# Tuning a minibinder against a GNAT acetyltransferase

The target is an acetyltransferase (GNAT) domain-containing protein from Bacillota.

Target sequence: MDISYKFATNEDLEFLVDMRIRDLKMFSNKKVDDKTIQNIREFYYSKIVKNECFTLLGISNNKVIATATIYYYDILLSNENSKGKVGQITNVWVSEEFRKQGIAAYMIKRLINISRDNVGMICLNSSKDALKLYNKIGFIKKDNYLIYNL

Starting binder: MLLFKAKSLEEALEIVEKYNKDGPVYLRDSKGDIYRIPKKLSRETVKKILIEIFRRPRFRDRGNFAYILAA

The two are predicted to dock like this:
Amino acid sequence: MDISYKFATNEDLEFLVDMRIRDLKMFSNKKVDDKTIQNIREFYYSKIVKNECFTLLGISNNKVIATATIYYYDILLSNENSKGKVGQITNVWVSEEFRKQGIAAYMIKRLINISRDNVGMICLNSSKDALKLYNKIGFIKKDNYLIYNL
Amino acid sequence: MLLFKAKSLEEALEIVEKYNKDGPVYLRDSKGDIYRIPKKLSRETVKKILIEIFRRPRFRDRGNFAYILAA
Repeated sequence: MDISYKFATNEDLEFLVDMRIRDLKMFSNKKVDDKTIQNIREFYYSKIVKNECFTLLGISNNKVIATATIYYYDILLSNENSKGKVGQITNVWVSEEFRKQGIAAYMIKRLINISRDNVGMICLNSSKDALKLYNKIGFIKKDNYLIYNL
Repeated sequence: MLLFKAKSLEEALEIVEKYNKDGPVYLRDSKGDIYRIPKKLSRETVKKILIEIFRRPRFRDRGNFAYILAA
């Protein structure tokens, strides 16, 4: 099975928006309103133009069989992150028929490699099933991270 | 976002040809599989791709369709 990999451009914008909306619906019973959809579109468009959002597409015979995204955001500079920029990985997916072939690991390593000079750390929220994959790549758990839901 | 629902190869071909000159066109079938058709392909090449997509068992079932996303 031949898999070609390409980075999405703004020509793929509506697919990226659709992908994100479908991910959001899988995690919430809430409907995604039109304003949120347009803000998601603007997020992708502007970040891609600034070279601050990269989505890798795995394609086999015109079928999209894998995705992985990294996007950048600013934080206050610190000893842990003197560049003041974080890369967030999201939308990691591999089609069931293509799993257990190292595709996710390959894509994540590609995203890390293109980002390493531009960010001071890379983070993600992992599913339980993906923890071993990310640990093997080199991700570590960070304790004492707290959220307050508004 | 999903602009079109195509219930046949012929309907899908008409839609893809209209938009494929400006960018890639994406199709999502009723099972959720996603296909990307690169931009600026000839009518013949697009038709060959669509034939393969619609030949799959899910598209041969009565009532199957594809959602088409165009830029």

Every structure and binding outcome described here is computed rather than measured.

## Candidate 1: D22R, I34A, R36Y

Where D22R, I34A and R36Y are made, predicted affinity is about the same. Binder Tyr36 gives up arginine's salt bridge to target Asp12, but hydrogen-bonds to target Lys6, formerly an uncomfortable like-charged neighbour, and rests against target Ile59. Binder Ala34 still meets target Phe15 and Val64, while binder Arg22 only grazes target Glu11. Gains and losses seem to cancel, and the starting design remains the current lead.

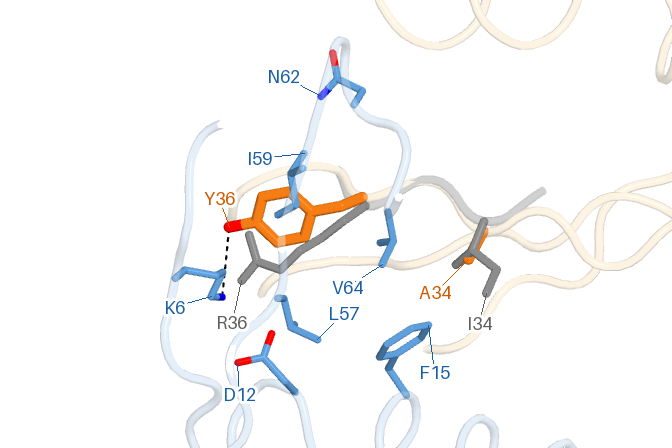
R36Y and I34A, with old side chains gray, new ones orange, and target residues including Lys6, Asp12, Phe15 and Ile59 blue. Dashes in these pictures mark polar contacts in a single prediction; the discussion ignores those that don't recur across predictions.

## Candidate 2: D33A, Y35S, R36K

With D33A, Y35S and R36K, binding is predicted to be strongly disfavoured, and no reliable complex emerges. In the current lead, binder Asp33 forms a salt bridge with target Lys63, and binder Tyr35 lies against target Asn62 and Lys63. Shortening both plausibly strips support from the binder's third strand.

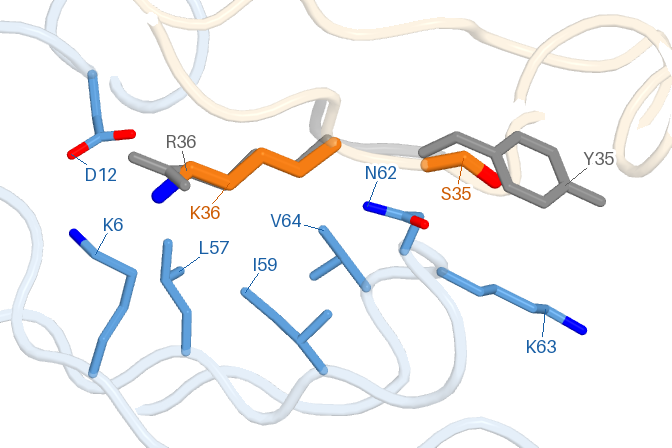
R36K and Y35S laid onto the earlier design's pose, near target Lys6, Asp12, Asn62 and Lys63.

## Candidate 3: R28W, K31H, P38N

Here the binder carries R28W, K31H and P38N, and is predicted to underperform the current lead. Binder Trp28 removes a positive charge beside target Arg22 and spreads over target Phe15 and Asp18. However, binder Ile34 loses target Phe15, and binder Tyr35 and Arg36 lose contacts with target Asn62, so the bulky ring may unsettle the neighbouring strand. Neither of the other new residues holds a target contact.

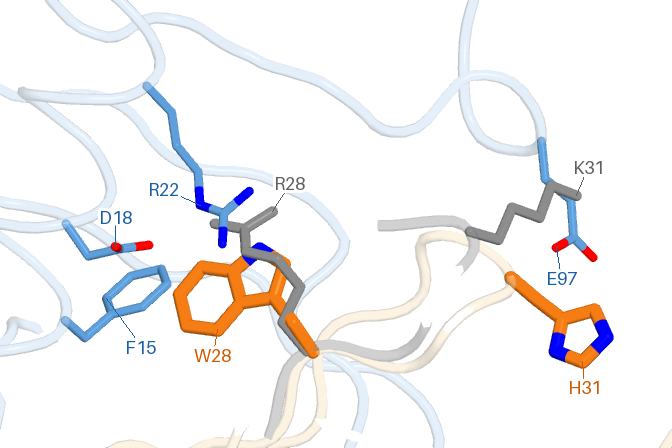
R28W and K31H, with target Phe15, Asp18, Arg22 and Glu97.

## Candidate 4: M1E, D33N, P38I

With M1E, D33N and P38I in place, predicted affinity falls sharply. Binder Glu1 puts a negative charge beside target Glu14, where methionine had packed, and neutral Asn33 cannot keep the salt bridge to target Lys63. Some contacts with target Asn62 and Glu11 also disappear. Poorer charge matching is a likely contributor.

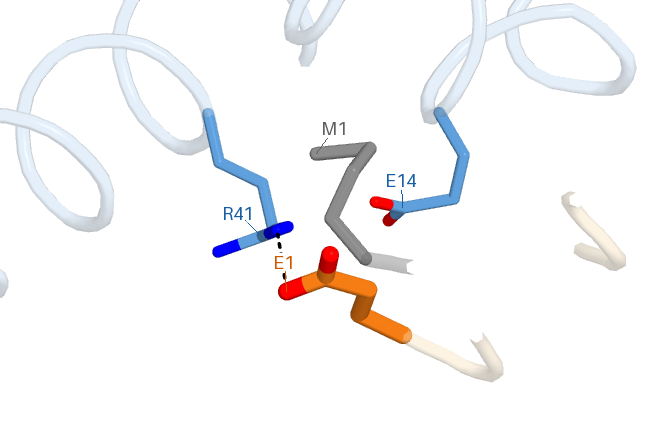
M1E near target Glu14 and Arg41, with the old binder laid onto the new pose.

## Candidate 5: M1R, R36Q, I37L

In the M1R, R36Q and I37L variant, the modelled interaction is disfavoured. Binder Gln36 keeps the backbone hydrogen bonds to target Asn62 and reaches target Ile59, but loses the salt bridge to target Asp12 without gaining tyrosine's bond to target Lys6. Binder Arg1 trades methionine's packing for glancing contacts, and Leu37 remains peripheral. Either loss could matter.

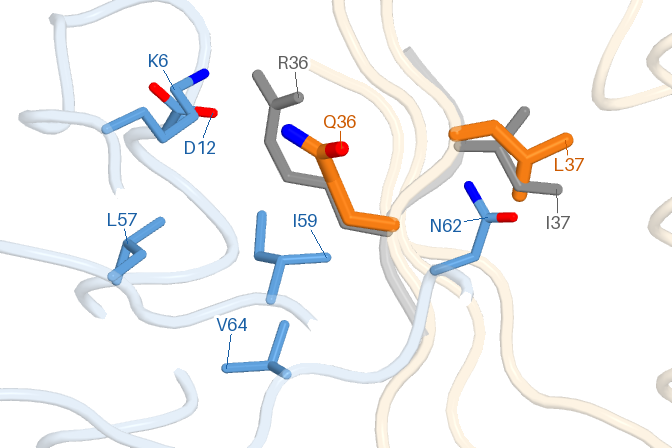
R36Q and I37L, with target Lys6, Asp12, Ile59 and Asn62.

## Candidate 6: L2V, P24A, Y35S

The binder carrying L2V, P24A and Y35S is predicted to fall far short of the current lead and cannot be placed with confidence. In the current lead, binder Leu2 has no stable target contact, while Pro24 leans on target Glu11. Y35S also accompanies the uncertain docking of candidate 2, which casts suspicion on removing that ring without isolating it.

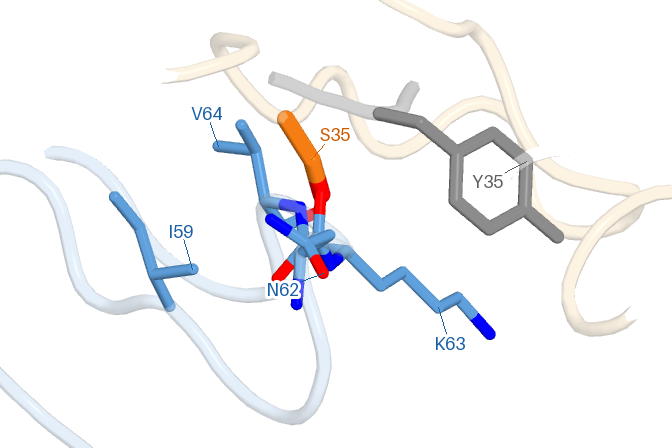
Y35S laid onto the earlier design's pose, beside target Ile59, Asn62, Lys63 and Val64.

## Candidate 7: I34A, R36Y, L41E

Where I34A, R36Y and L41E are made, predicted affinity climbs. Binder Tyr36 again engages target Lys6 and Ile59, and Ala34 keeps its backbone pairing with target Val64. Binder Tyr26 now reaches that valine too, and binder Leu69 meets target Phe15, although binder Lys39 loses its salt bridge to target Glu11.

This differs from candidate 1 only in having L41E instead of D22R, so either the addition or the omission could be responsible. Binder Glu41, in a loop, merely brushes target Asn62, which explains little. All three replacements are carried forward as the current lead.

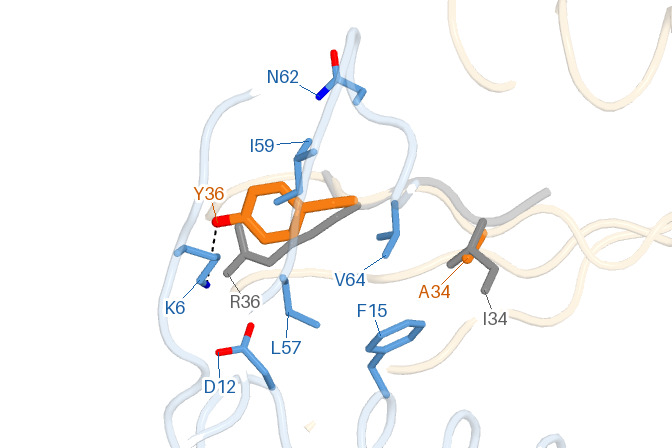
R36Y and I34A among target Lys6, Phe15, Ile59, Asn62 and Val64.

## Candidate 8: K18E, V46I, Y67S

With K18E, V46I and Y67S, binding is expected to be disfavoured. None of these binder positions, in the helices and fourth strand, steadily touches the target before or after. Elsewhere, binder Met1 changes partners and Asp33 loses its packing against target Lys63. The effect is probably indirect, perhaps through the binder's own fold.

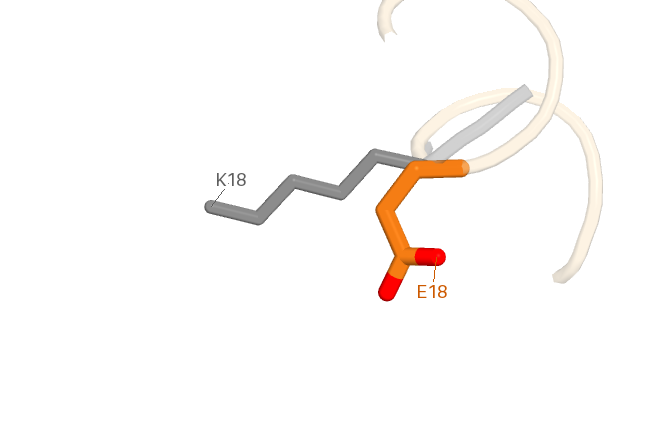
K18E, with no target residue near enough to be drawn.

## Candidate 9: R28T, I49F, A70E

Carrying R28T, I49F and A70E, the binder is predicted to do far worse than the current lead, with no trustworthy placement. In the current lead, binder Arg28 forms a salt bridge with target Asp18, which threonine cannot reproduce. Binder Phe49 might also crowd target Asn62, and binder Glu70 might repel target Glu14.

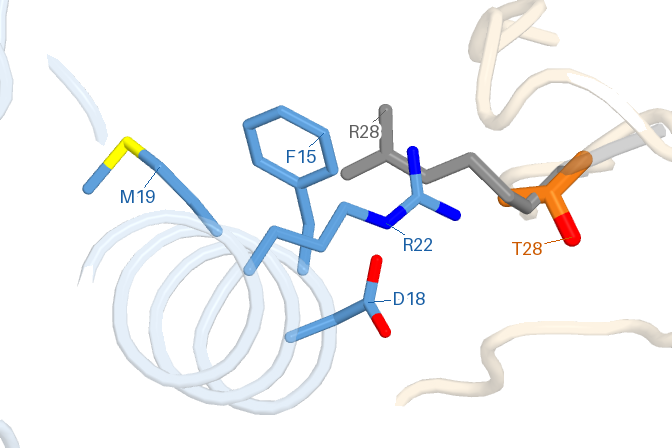
R28T, with target Phe15, Asp18, Met19 and Arg22.

## Candidate 10: D22Q, R28V, E41I

Where D22Q, R28V and E41I are made, computed affinity drops steeply and the binder shifts on the target. Short, nonpolar binder Val28 hardly reaches target Asp18 and Arg22. Binder positions 22 and 41 are marginal to the interface before and after, so the lost salt bridge to target Asp18 is the most visible suspect.

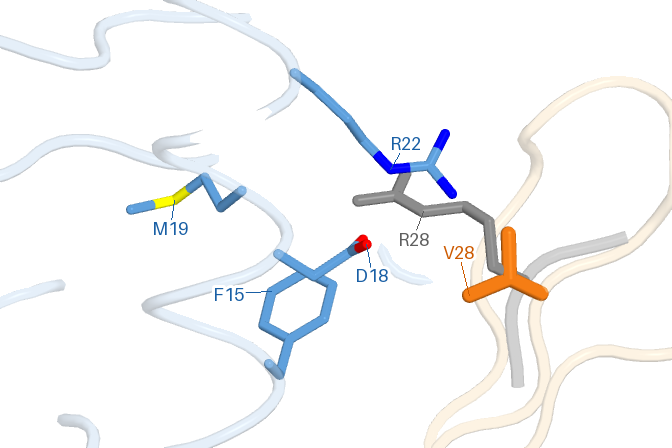
R28V beside target Phe15, Asp18, Met19 and Arg22.

## Candidate 11: R28M, Y36W, A71L

In the R28M, Y36W and A71L variant, the predicted interaction is less favourable. Binder Met28 touches target Asp18 without pairing with its charge, and Trp36 covers target Lys6 and Ile59 without tyrosine's hydrogen bond. Binder Leu71, like alanine, sits against target Glu11. Packing alone apparently does not make up for the polar interactions.

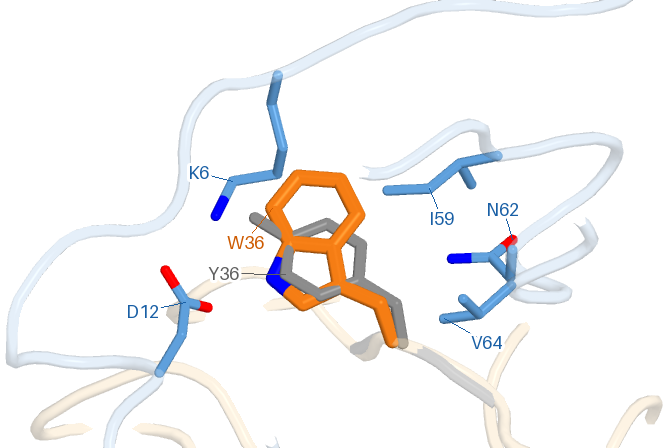
Y36W, with target Lys6, Asp12, Ile59 and Asn62.

## Candidate 12: M1G, R60K, A66V

Here the binder carries M1G, R60K and A66V, and is predicted to outperform the current lead. Binder Gly1 gives up methionine's packing against target Glu14 and Arg41, while binder positions 60 and 66 remain without stable target contacts. The contacts do not explain the gain, though the methionine looks dispensable. This candidate becomes the current lead, with all three replacements kept.

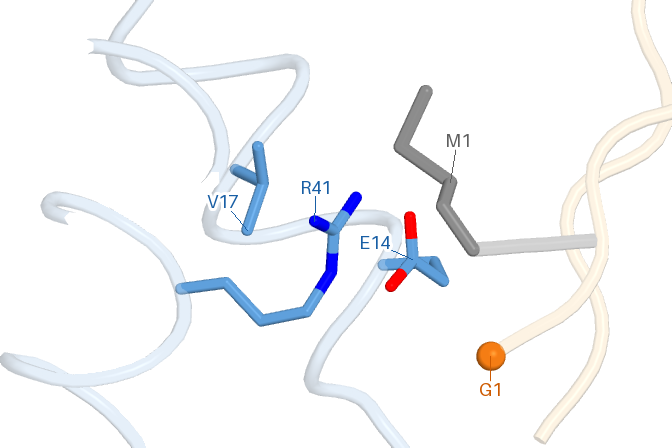
M1G near target Glu14, Val17 and Arg41.

## Candidate 13: Y26F, D33L, Y35K

With Y26F, D33L and Y35K in place, predicted affinity plunges and no convincing complex forms. Binder Phe26 lacks the hydroxyl that bonds to target Asp12. Target Lys63 would lose its salt bridge to binder Asp33 and face a lysine instead of a ring, probably making its surroundings repulsive.

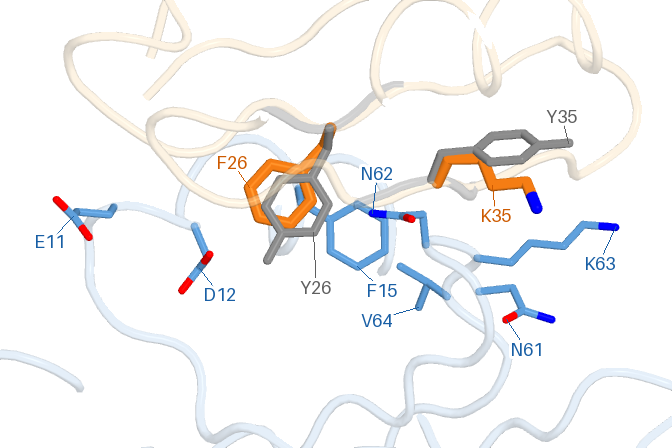
Y26F and Y35K laid onto the earlier design's pose, near target Asp12, Phe15 and Lys63.

## Candidate 14: P24K, Y26F, R28I

With P24K, Y26F and R28I, modelled binding is strongly disfavoured. Binder Phe26 still packs against target Phe15 and Leu57 but loses the hydrogen bond to target Asp12, and Ile28 forfeits the salt bridge to target Asp18. Binder Lys24 gains a salt bridge to target Asp12, seemingly too little compensation, especially as binder Leu69 and Ala71 also lose contacts.

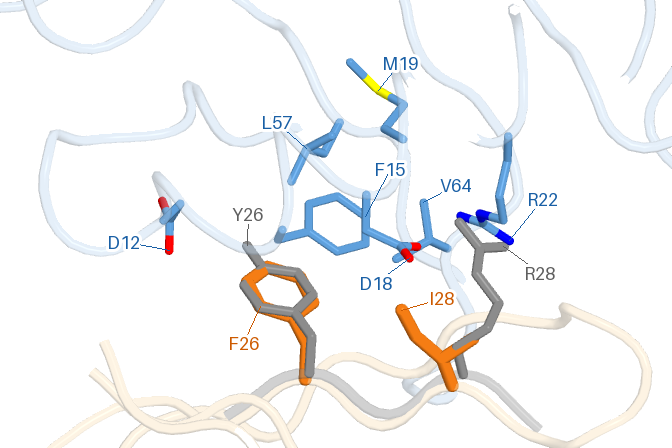
Y26F and R28I, with target Asp12, Phe15, Asp18 and Leu57.

## Candidate 15: P24M, D33Q, A34Y

The binder carrying P24M, D33Q and A34Y is expected to underperform the current lead. Binder Tyr34 adds packing and hydrogen bonds at target Asp18 and Met19, and Met24 extends to target Asp12. Yet binder Gln33 loses the salt bridge to target Lys63, which pairs with binder Glu52 instead, and binder Leu69 leaves target Phe15. The added contacts may come at the cost of fit, but the cause is unclear.

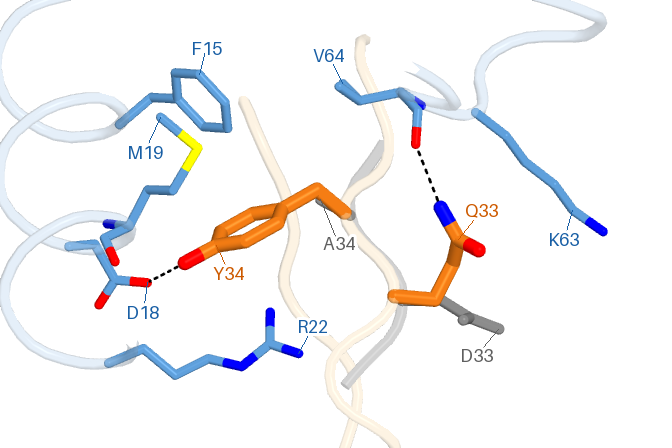
A34Y and D33Q, with target Phe15, Asp18, Met19 and Lys63.

## Candidate 16: L2Y, R28D, P38Q

Where L2Y, R28D and P38Q are made, predicted affinity declines. Binder Asp28 reverses arginine's arrangement, forming a salt bridge with target Arg22 while facing the like charge of target Asp18. The other replacements make little or no target contact. This mixed-charge patch may be better served by a long basic side chain.

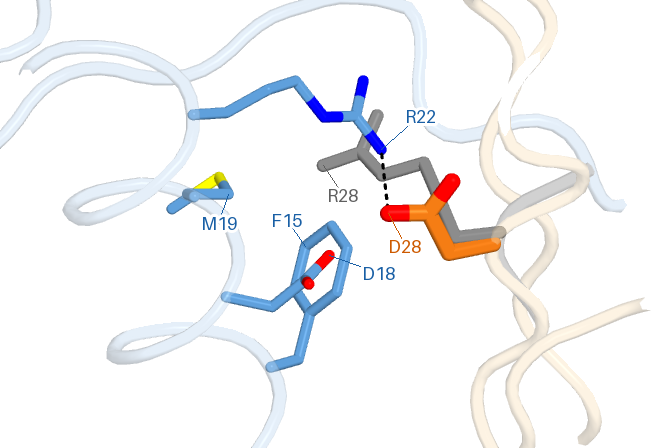
R28D near target Phe15, Asp18, Met19 and Arg22.

## Candidate 17: R28K, Y36D, A70M

In the R28K, Y36D and A70M variant, binding is predicted to be heavily disfavoured, and the docking is unreliable. Binder Asp36 lacks the ring that covers target Ile59 and could repel target Asp12. Binder Lys28 preserves the positive charge, but neither its effect nor that of binder Met70 can be separated out.

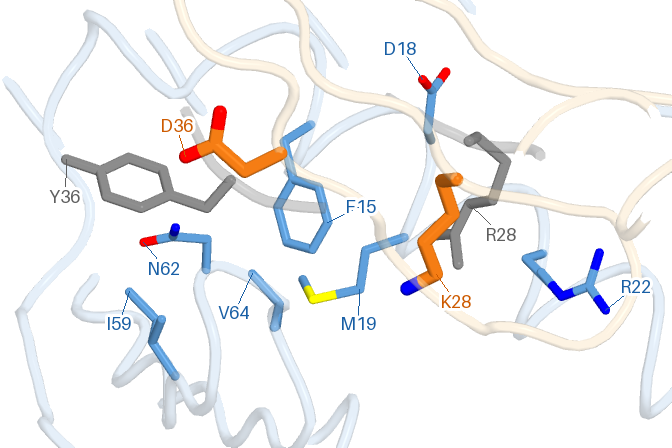
Y36D and R28K, with target Asp18, Arg22, Ile59 and Asn62.

## The final design

The best design is candidate 12, which combines M1G, I34A, R36Y, L41E, R60K and A66V. It is predicted to bind far better than the starting binder, through a confidently modelled interface.

Final binder: GLLFKAKSLEEALEIVEKYNKDGPVYLRDSKGDAYYIPKKESRETVKKILIEIFRRPRFKDRGNFVYILAA

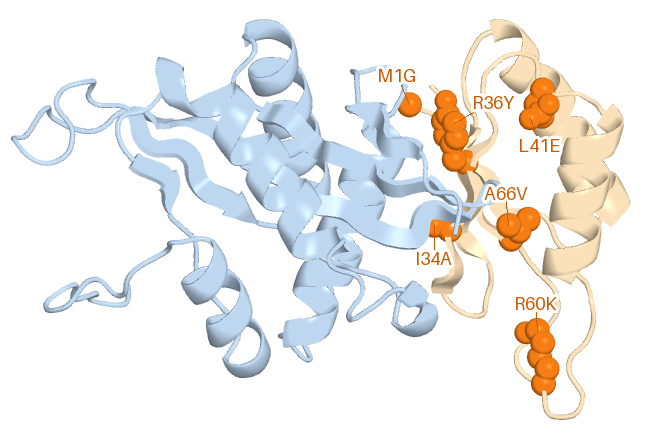
The whole final complex, with the target pale blue, the binder pale orange, and side chains that differ from the start as orange spheres.

## What this target wants from a binder

The predictions favour a binder whose third strand pairs backbone to backbone with target Asn62 and Val64. Along that strand, they favour an aspartate at binder position 33 and a tyrosine at 35, both meeting target Lys63. Alanine suffices at 34, and tyrosine at 36 combines packing against target Ile59 with a hydrogen bond to target Lys6.

On the binder's second strand, the preferred residues are Tyr26, which bonds to target Asp12 while covering target Phe15, Leu57 and Val64, and Arg28, which pairs with target Asp18 despite nearby target Arg22. Binder Pro24, Ile49, Leu69 and Ala71 supply nonpolar packing around them.

Because the replacements come in groups, these preferences are inferences. Still, every candidate that alters binder Tyr26, Arg28, Asp33 or Tyr35 is predicted to bind less well. The predictions argue against removing those rings, trading salt bridges for hydrophobic bulk, or placing acids beside target Asp12, Glu14 and Asp18.